# A nanobody interface on a CHC2-type zinc finger protein

## The starting design

The starting design is a 115-residue nanobody (VHH) against a zinc finger CHC2-type domain-containing protein from Acidovorax carolinensis, possibly a single domain of it. All structures and binding effects described here are computed, and none is measured.

Target: MAFDRNQLPHPEDYYRDCGLRLEGQGKWRKTCCSFCDYHTMRINVKTGAYVCTDCDASGESILDHHMELTGADEVQAAKGLGAWWHAPGASSARLEVRHGL

Starting nanobody: QVQLQESGGGLVQAGGSLRLSCAVSGITSNPLVWYWYRQAPGKQRELVAIIFLSGKANYADSAKGRFTISRDNTKNTVYLQMDNLKPEDTAVYYCNAILKRNSYWGQGTQVTVSS

Modelled complex:
């Protein structure tokens, strides 16, 4: 099963929709960690990457963040973010992801 | 402790409407995300709708245009308004509240749509 990453929300919008206040300027913003009580998470608003320097939670994308936050597998997380897709039958097909990432 | 209470399910004729509610108690902060899922007999659980703390919502294709998810953060309650119901909407509906470290599931409420 494949999904279209171009349908994922922009990282800044996603994190704000989760209720995070993003502080600072530039690519890397500071915010309260989604996974602990400390104000130690950094968010890359271009890539969606996150890292918490207190609890060491980290990921490379908003999809990774949503999977960790919710416990959903990749398919359900992508659907929850509004990003799913099936091949239309054209020859230029995307690979199906059959195992949880 | 934390408890979820779902309500609003039942039997309805095709074309009818139901409004599901799910309230969580025993928490110290608003859920970051609410999901509604459903599961029909012999089928895998499927996403119906999600709502973020901001109020932004997304829907499964089967629900778009007929279902509306909403939340009341002062009551820690999520709703699913289901209009123009079809027999294929028959399932047990589950709410799922996502908090900072934990998620909680309701017990499920039966929705049955007769033709």
């Amino acid at each position: 099963m494949a999904f279209d990453r171009n349908q994922l929300p922009h990282p800044e919008d996603y994190y704000r929709d989760c209720g995070l206040r993003l502080e600072g300027q530039g690519k890397w913003r500071k915010t309260c960690c989604s996974f602990c009580d400390y104000h130690t998470m950094r968010i890359n608003v271009k890539t969606g990457a996150y890292v918490c320097t207190d609890c060491d939670a980290s990921g490379e994308s908003i999809l990774d963040h949503h999977m960790e936050l919710t416990g959903a597998d990749e398919v359900q997380a992508a659907k929850g973010l509004g990003a799913w897709w099936h091949a239309p039958g054209a020859s230029s097909a995307r690979l199906e992801v059959r195992h949880g990432l | 402790q934390v408890q979820l209470q779902e309500s609003g399910g039942g039997l309805v004729q095709a074309g009818g409407s139901l409004r599901l509610s799910c309230a969580v108690s025993g928490i110290t902060s608003n859920p970051l995300v609410w999901y509604w899922y459903r599961q029909a007999p012999g089928k895998q659980r499927e996403l119906v709708a999600i709502i973020f703390l901001s109020g932004k919502a997304n829907y499964a294709d089967s629900a778009k245009g007929r279902f509306t998810i909403s939340r009341d953060n002062t009551k820690n309650t999520v709703y699913l308004q289901m209009d123009n119901l079809k027999p294929e909407d028959t399932a047990v509906y589950y709410c799922n509240a996502i908090l900072k470290r934990n998620s909680y599931w309701g017990q499920g409420t039966q929705v049955t749509v007769s033709s």

Numbering runs sequentially along each chain and follows no antibody scheme. Every change is made in the nanobody.

In CDR2, F52 lies against the target's Y14, D17, C18 and H66. Nanobody L53 and S54 pair their backbones with target D17, which also takes a further hydrogen bond from S54 and touches nanobody K56. Nanobody I50 rests on target G80, and N58 hydrogen-bonds to that glycine's backbone.

In CDR1, Y35 hydrogen-bonds to target H66 and leans on target T70. In CDR3, I98 covers the target's L69 and T70, while K100 reaches target S34. Framework residue L47 meets target K79.

## The CDR3 side

If I98W+R101M is introduced, the predicted verdict for binding is severe impairment. Before the change, I98 sits against the target's helical L69 and T70, and R101 only grazes the target's F35 and C36. The mutant has no reliable placement on the target. Tryptophan may be too bulky beside the helix, but the two changes cannot be separated.

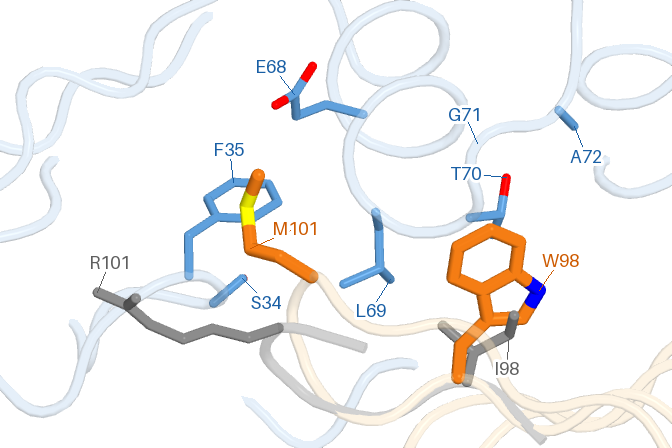
I98W+R101M is laid onto the earlier pose near target F35, L69 and T70, with old side chains gray, new ones orange and target residues blue. The close-ups each come from a single predicted structure, whose polar contacts are dashed; a bond that most other predictions lack is treated as absent in the text.

With S103P, binding holds steady, per model. Neither serine nor proline keeps a stable contact with the target from this CDR3 position. Nearby, R101 settles against target F35 while K100 leaves target S34, an exchange that seems to count for little. The starting design remains the running best.

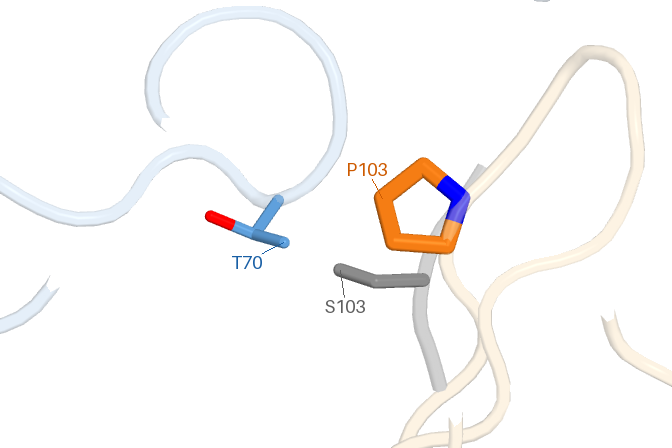
S103P is shown with target T70.

## The CDR1 and CDR2 face

The I50H mutant shows far poorer predicted binding. Isoleucine lies against target G80, where the lack of a side chain lets a nonpolar group approach the helix backbone closely. With histidine, no dependable complex emerges. A rigid, polar ring is probably a poor fit for so close a contact.

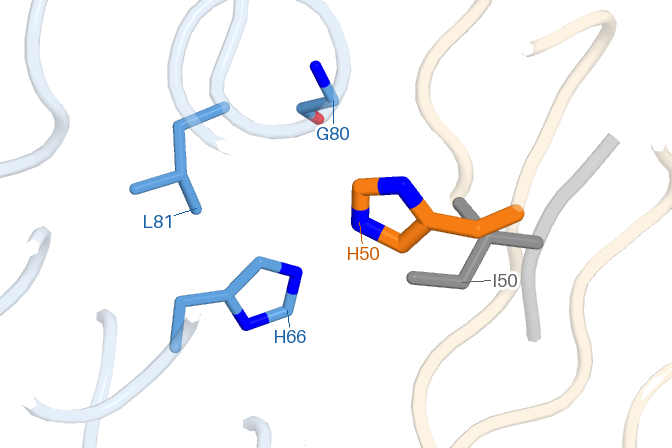
I50H is shown with target H66, G80 and L81.

If Y35F+L53F is introduced, binding is expected to be impaired. Nanobody F35 still touches target T70 but lacks the hydroxyl that bonded to target H66. F53 keeps the backbone pairing with target D17 and adds contact with the target's C18 and G19. In CDR3, I98 loses target T70 and K100 loses target S34, while R101 gains target F35. The missing hydrogen bond is a plausible cause, although neither change is tested alone.

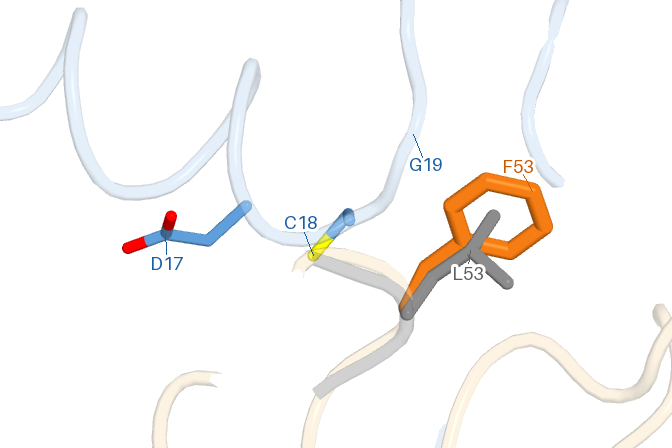
L53F is shown with target D17, C18 and G19.

With L32Y+K100R, modelled binding stays about level. In CDR1, L32 only skims the target's C18 and L69, whereas tyrosine rests on L69. R100 trades target S34 for the loop residues F35, C36 and D37, forming a salt bridge with the aspartate. These added contacts bring no evident benefit, and the pair is not kept.

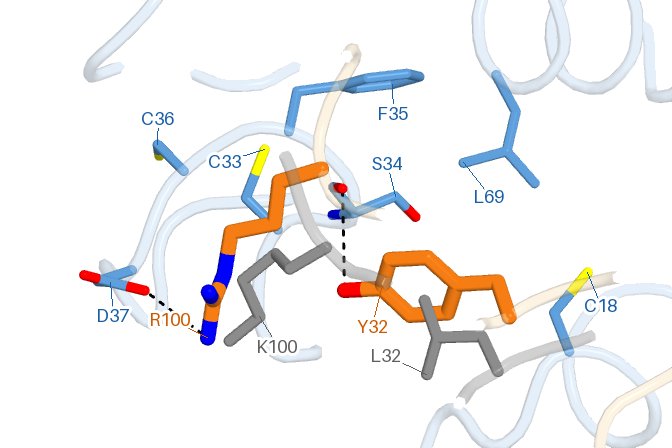
L32Y+K100R is shown with target C18, L69 and the loop from C33 to D37.

The S54Q+N58L mutant shows much weaker predicted binding. Both original residues hydrogen-bond to the target, S54 at D17 and N58 at the backbone of G80, and the mutant cannot be placed with any certainty. Glutamine may be too long for the serine's close approach, and a leucine side chain cannot hydrogen-bond. Either could be responsible.

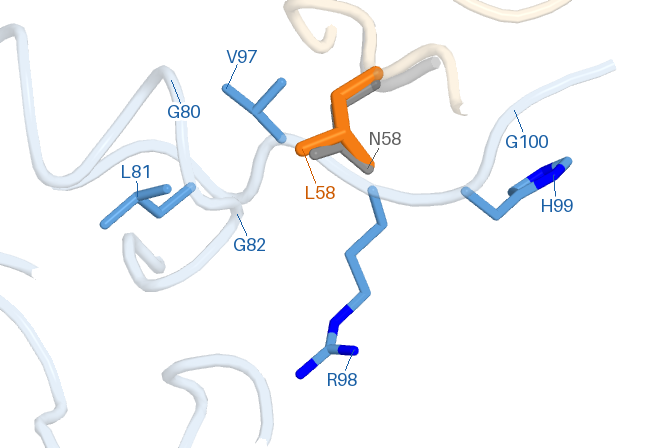
N58L is shown with target G80, L81 and G82.

If F52R is introduced, the computed verdict is a large loss of binding. The phenylalanine ring fills a patch formed by the target's Y14, D17, C18 and H66, and arginine yields no convincing bound arrangement. Although D17 offers a possible charge partner, a flexible, charged chain apparently cannot replace the flat, nonpolar ring.

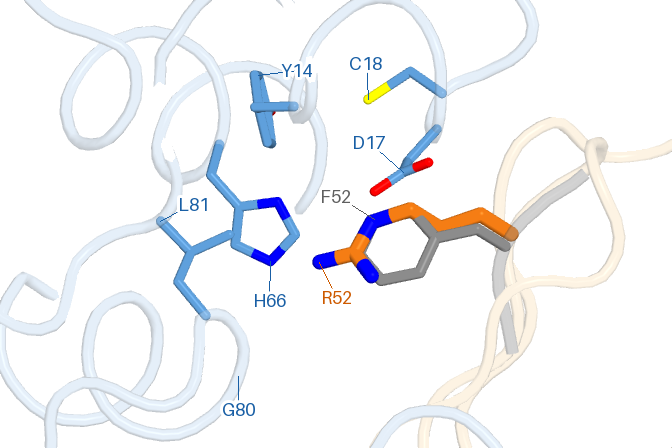
F52R is shown with target Y14, D17, C18 and H66.

## The rim and centre of the site

With L32M+S103N, binding rises, per model. Where leucine made only glancing contact, the longer, more flexible M32 nestles among the target's C18, S34 and L69. N103 hydrogen-bonds to the backbone of target T70, from a position that had no lasting contact. R101 also gains target F35 and a salt bridge to target E68, while K100 leaves target S34. Either change may contribute, and both are carried into the new running best.

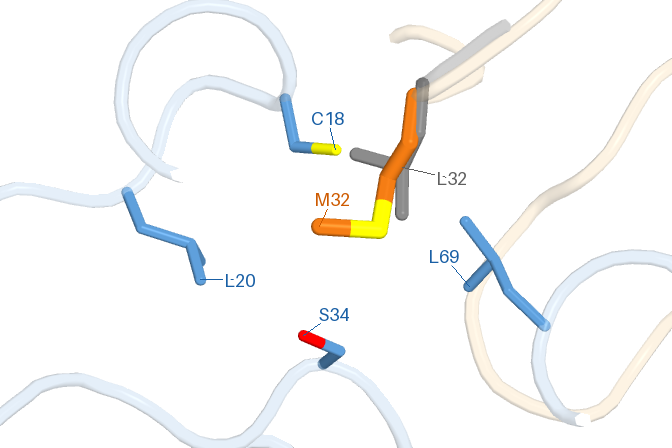
L32M is shown with target C18, L20, S34 and L69.

The F52H mutant shows far poorer computed binding. Histidine keeps contact with target D17 but loses the target's Y14, C18 and H66, and K100 shifts from target D37 to S34. Taken with the arginine result, this suggests that the patch needs a large hydrophobic ring, for which a smaller, polar one is no substitute.

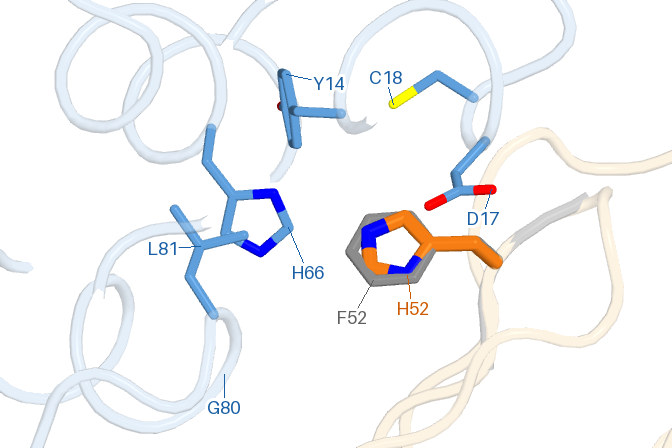
F52H is shown with target Y14, D17, C18 and H66.

If N58R is introduced, the model's verdict for binding is impairment. Arginine lies along the target's L81 and G82 but gives up the hydrogen bond to the backbone of G80. The short amide's well-placed bond seems to be worth more than the surface covered by a longer side chain.

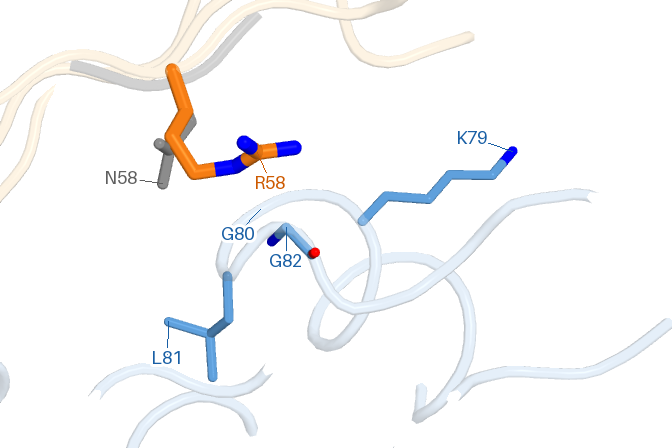
N58R is shown with target G80, L81 and G82.

With N58W+I98E, predicted binding drops sharply. The mutant finds no trustworthy position on the target. It replaces the amide that bonds to target G80 with a bulky ring, and it brings a negative charge to the site facing target L69 and T70. Both could be costly, and their shares are unknown.

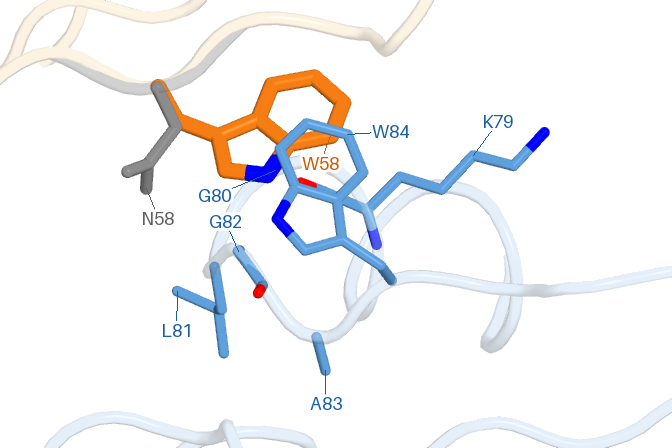
N58W is laid onto the earlier pose beside target K79, G80, L81 and G82.

The Y35R mutant shows greatly reduced binding in the prediction. Tyrosine supplies both a hydrogen bond to target H66 and a ring against target T70, whereas arginine leaves the complex poorly defined. Arginine can donate hydrogen bonds, but its reach and charge probably suit this spot badly. The running best still carries only L32M+S103N.

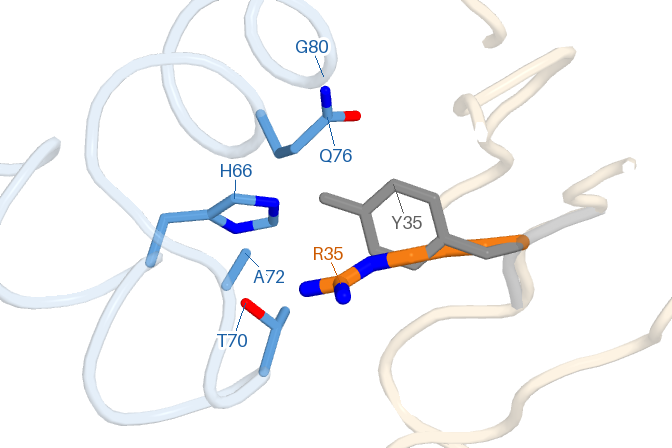
Y35R is laid onto the earlier pose among target H66, T70, Q76 and G80.

## CDR3 and the flanking contacts

If R101Y is introduced, no real change in binding is predicted. Arginine's contact with target F35 and salt bridge to target E68 give way to a tyrosine that lies on the target's C36 and D37, hydrogen-bonding to both the backbone and side chain of D37. K100 loses its salt bridge to that aspartate and moves to the target's C33 backbone and S34. M32 loses target S34, and L47 gains a backbone hydrogen bond to target Q76. Gains and losses appear to cancel, and the change is not kept here.

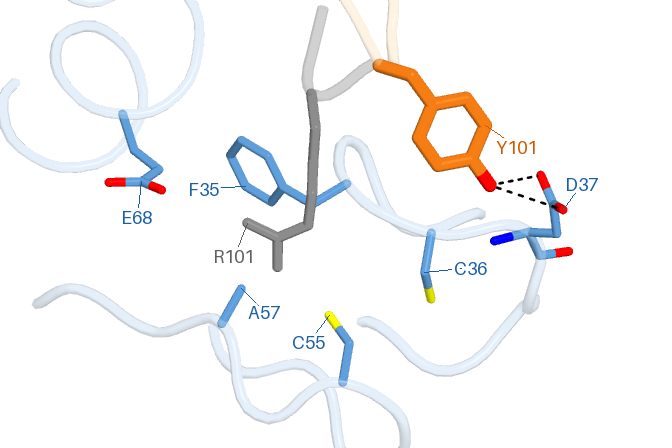
R101Y is shown with target F35, C36, D37 and E68.

With M32N, binding falls, per model. Asparagine hydrogen-bonds to the backbone of target C18 but gives up methionine's snug fit among the target's C18, S34 and L69. L53 also loses touch with target G19. Nonpolar bulk appears to serve this hollow better than a polar bond, which supports a role for methionine in the earlier gain.

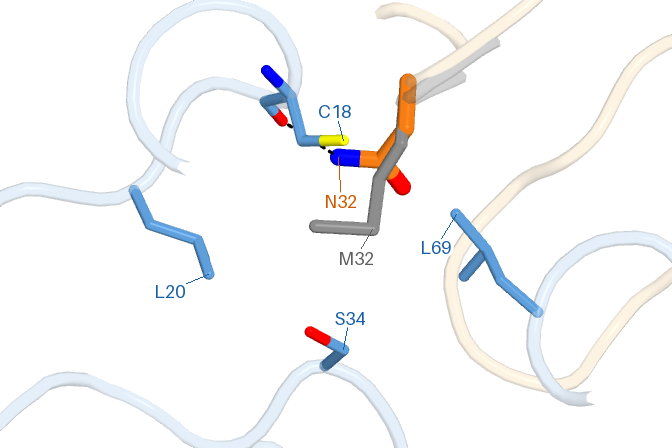
M32N is shown with target C18, L20, S34 and L69.

The I98S mutant shows better predicted binding. Serine retains isoleucine's contacts with the target's L69 and T70 and adds a hydrogen bond to the L69 backbone, while N103 now also rests against T70. A small hydroxyl side chain may let CDR3 sit closer and satisfy a backbone group that isoleucine could only cover. I98S joins the running best.

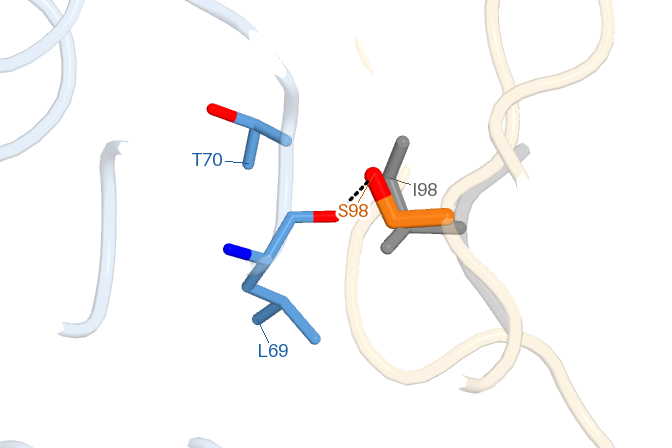
I98S is shown with target L69 and T70.

If R101Y is introduced into this background, which now carries S98, the predicted verdict is improvement. Tyrosine again abandons the target's F35 and E68 to lie on D37 and hydrogen-bond with it. K100 again exchanges its salt bridge to target D37 for a bond to the target's C33 backbone. This time M32 keeps target S34. The contacts do not fully explain the different outcome, but the value of tyrosine seems to depend on position 98. R101Y is carried forward.

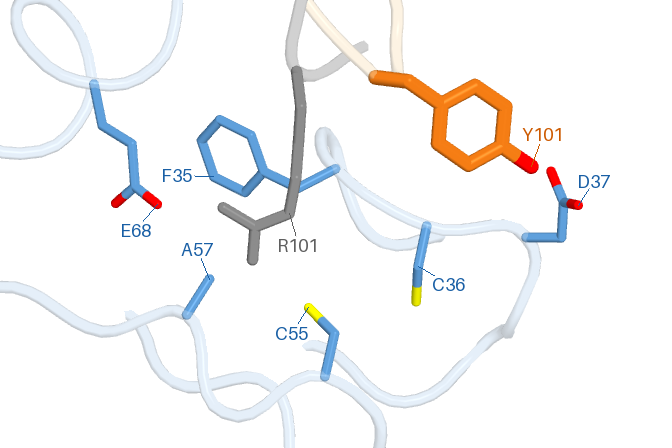
R101Y in the S98 background is shown with target F35, C36, D37 and E68.

With N96Y, modelled binding declines. Asparagine, at the base of CDR3, hardly reaches target T70, whereas tyrosine hydrogen-bonds to its backbone. N103 gains a bond to the backbone of target L69, but S98 loses its own. Nanobody V33 also parts from target T70, and nanobody Y37 from target Q76. The large ring probably makes its bond at the cost of its neighbours' fit.

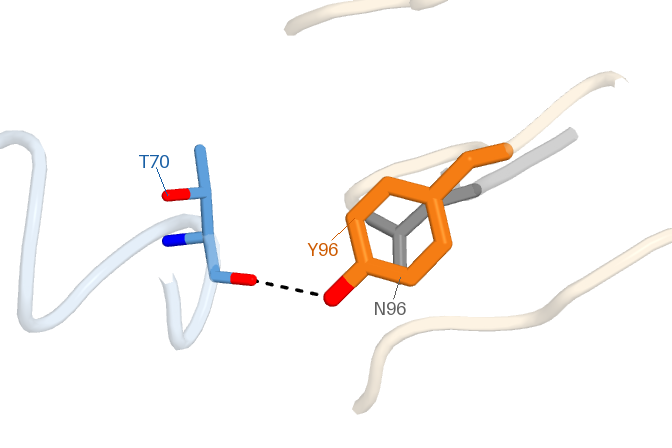
N96Y is shown with target T70.

The N58P mutant shows poorer predicted binding. Proline cannot donate the hydrogen bond to the backbone of target G80 and merely brushes that residue. Nanobody Y35 also sits less closely against target H66. As with arginine, the loss of the asparagine's bond is a likely cause, and N58 is retained.

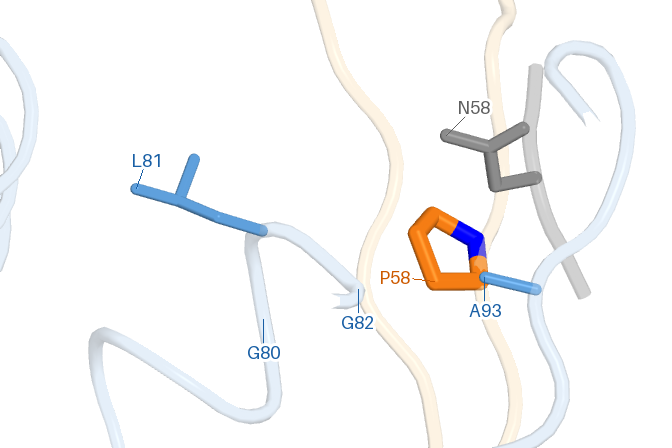
N58P is shown with target G80, L81 and G82.

## The interface as a whole

The best design overall carries L32M+I98S+R101Y+S103N. Its predicted binding is far better than that of the starting design, and its interface is modelled with confidence.

Final nanobody: QVQLQESGGGLVQAGGSLRLSCAVSGITSNPMVWYWYRQAPGKQRELVAIIFLSGKANYADSAKGRFTISRDNTKNTVYLQMDNLKPEDTAVYYCNASLKYNNYWGQGTQVTVSS

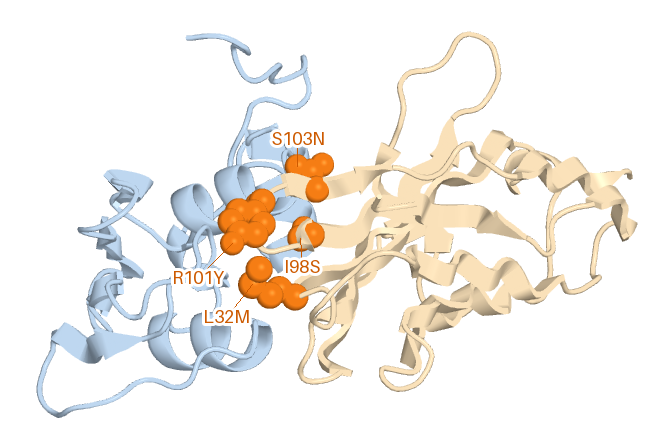
The final complex is shown with the target pale blue, the nanobody pale orange and the side chains that differ from the start as orange spheres.

The predictions favor keeping the original core. This means phenylalanine at nanobody position 52 against the target's Y14, D17, C18 and H66, and tyrosine at 35 bonded to target H66. At target G80, they favor nonpolar I50 together with the hydrogen bond from N58. The backbone pairing of L53 and S54 with target D17 also persists, although neither position is tested alone.

Around that core, the predictions favor a flexible, nonpolar methionine at 32, next to target S34 and L69. Small polar residues, serine at 98 and asparagine at 103, suit the backbone of target L69 and T70, though the benefit of N103 is not isolated. Tyrosine at 101 suits target D37 once S98 is present.

They disfavor arginine at 35 or 52, histidine at 50 or 52, asparagine in place of M32, tyrosine at 96, and replacements that give up the hydrogen bond from N58. An added contact is not in itself a predicted gain, particularly when it displaces one that already fits.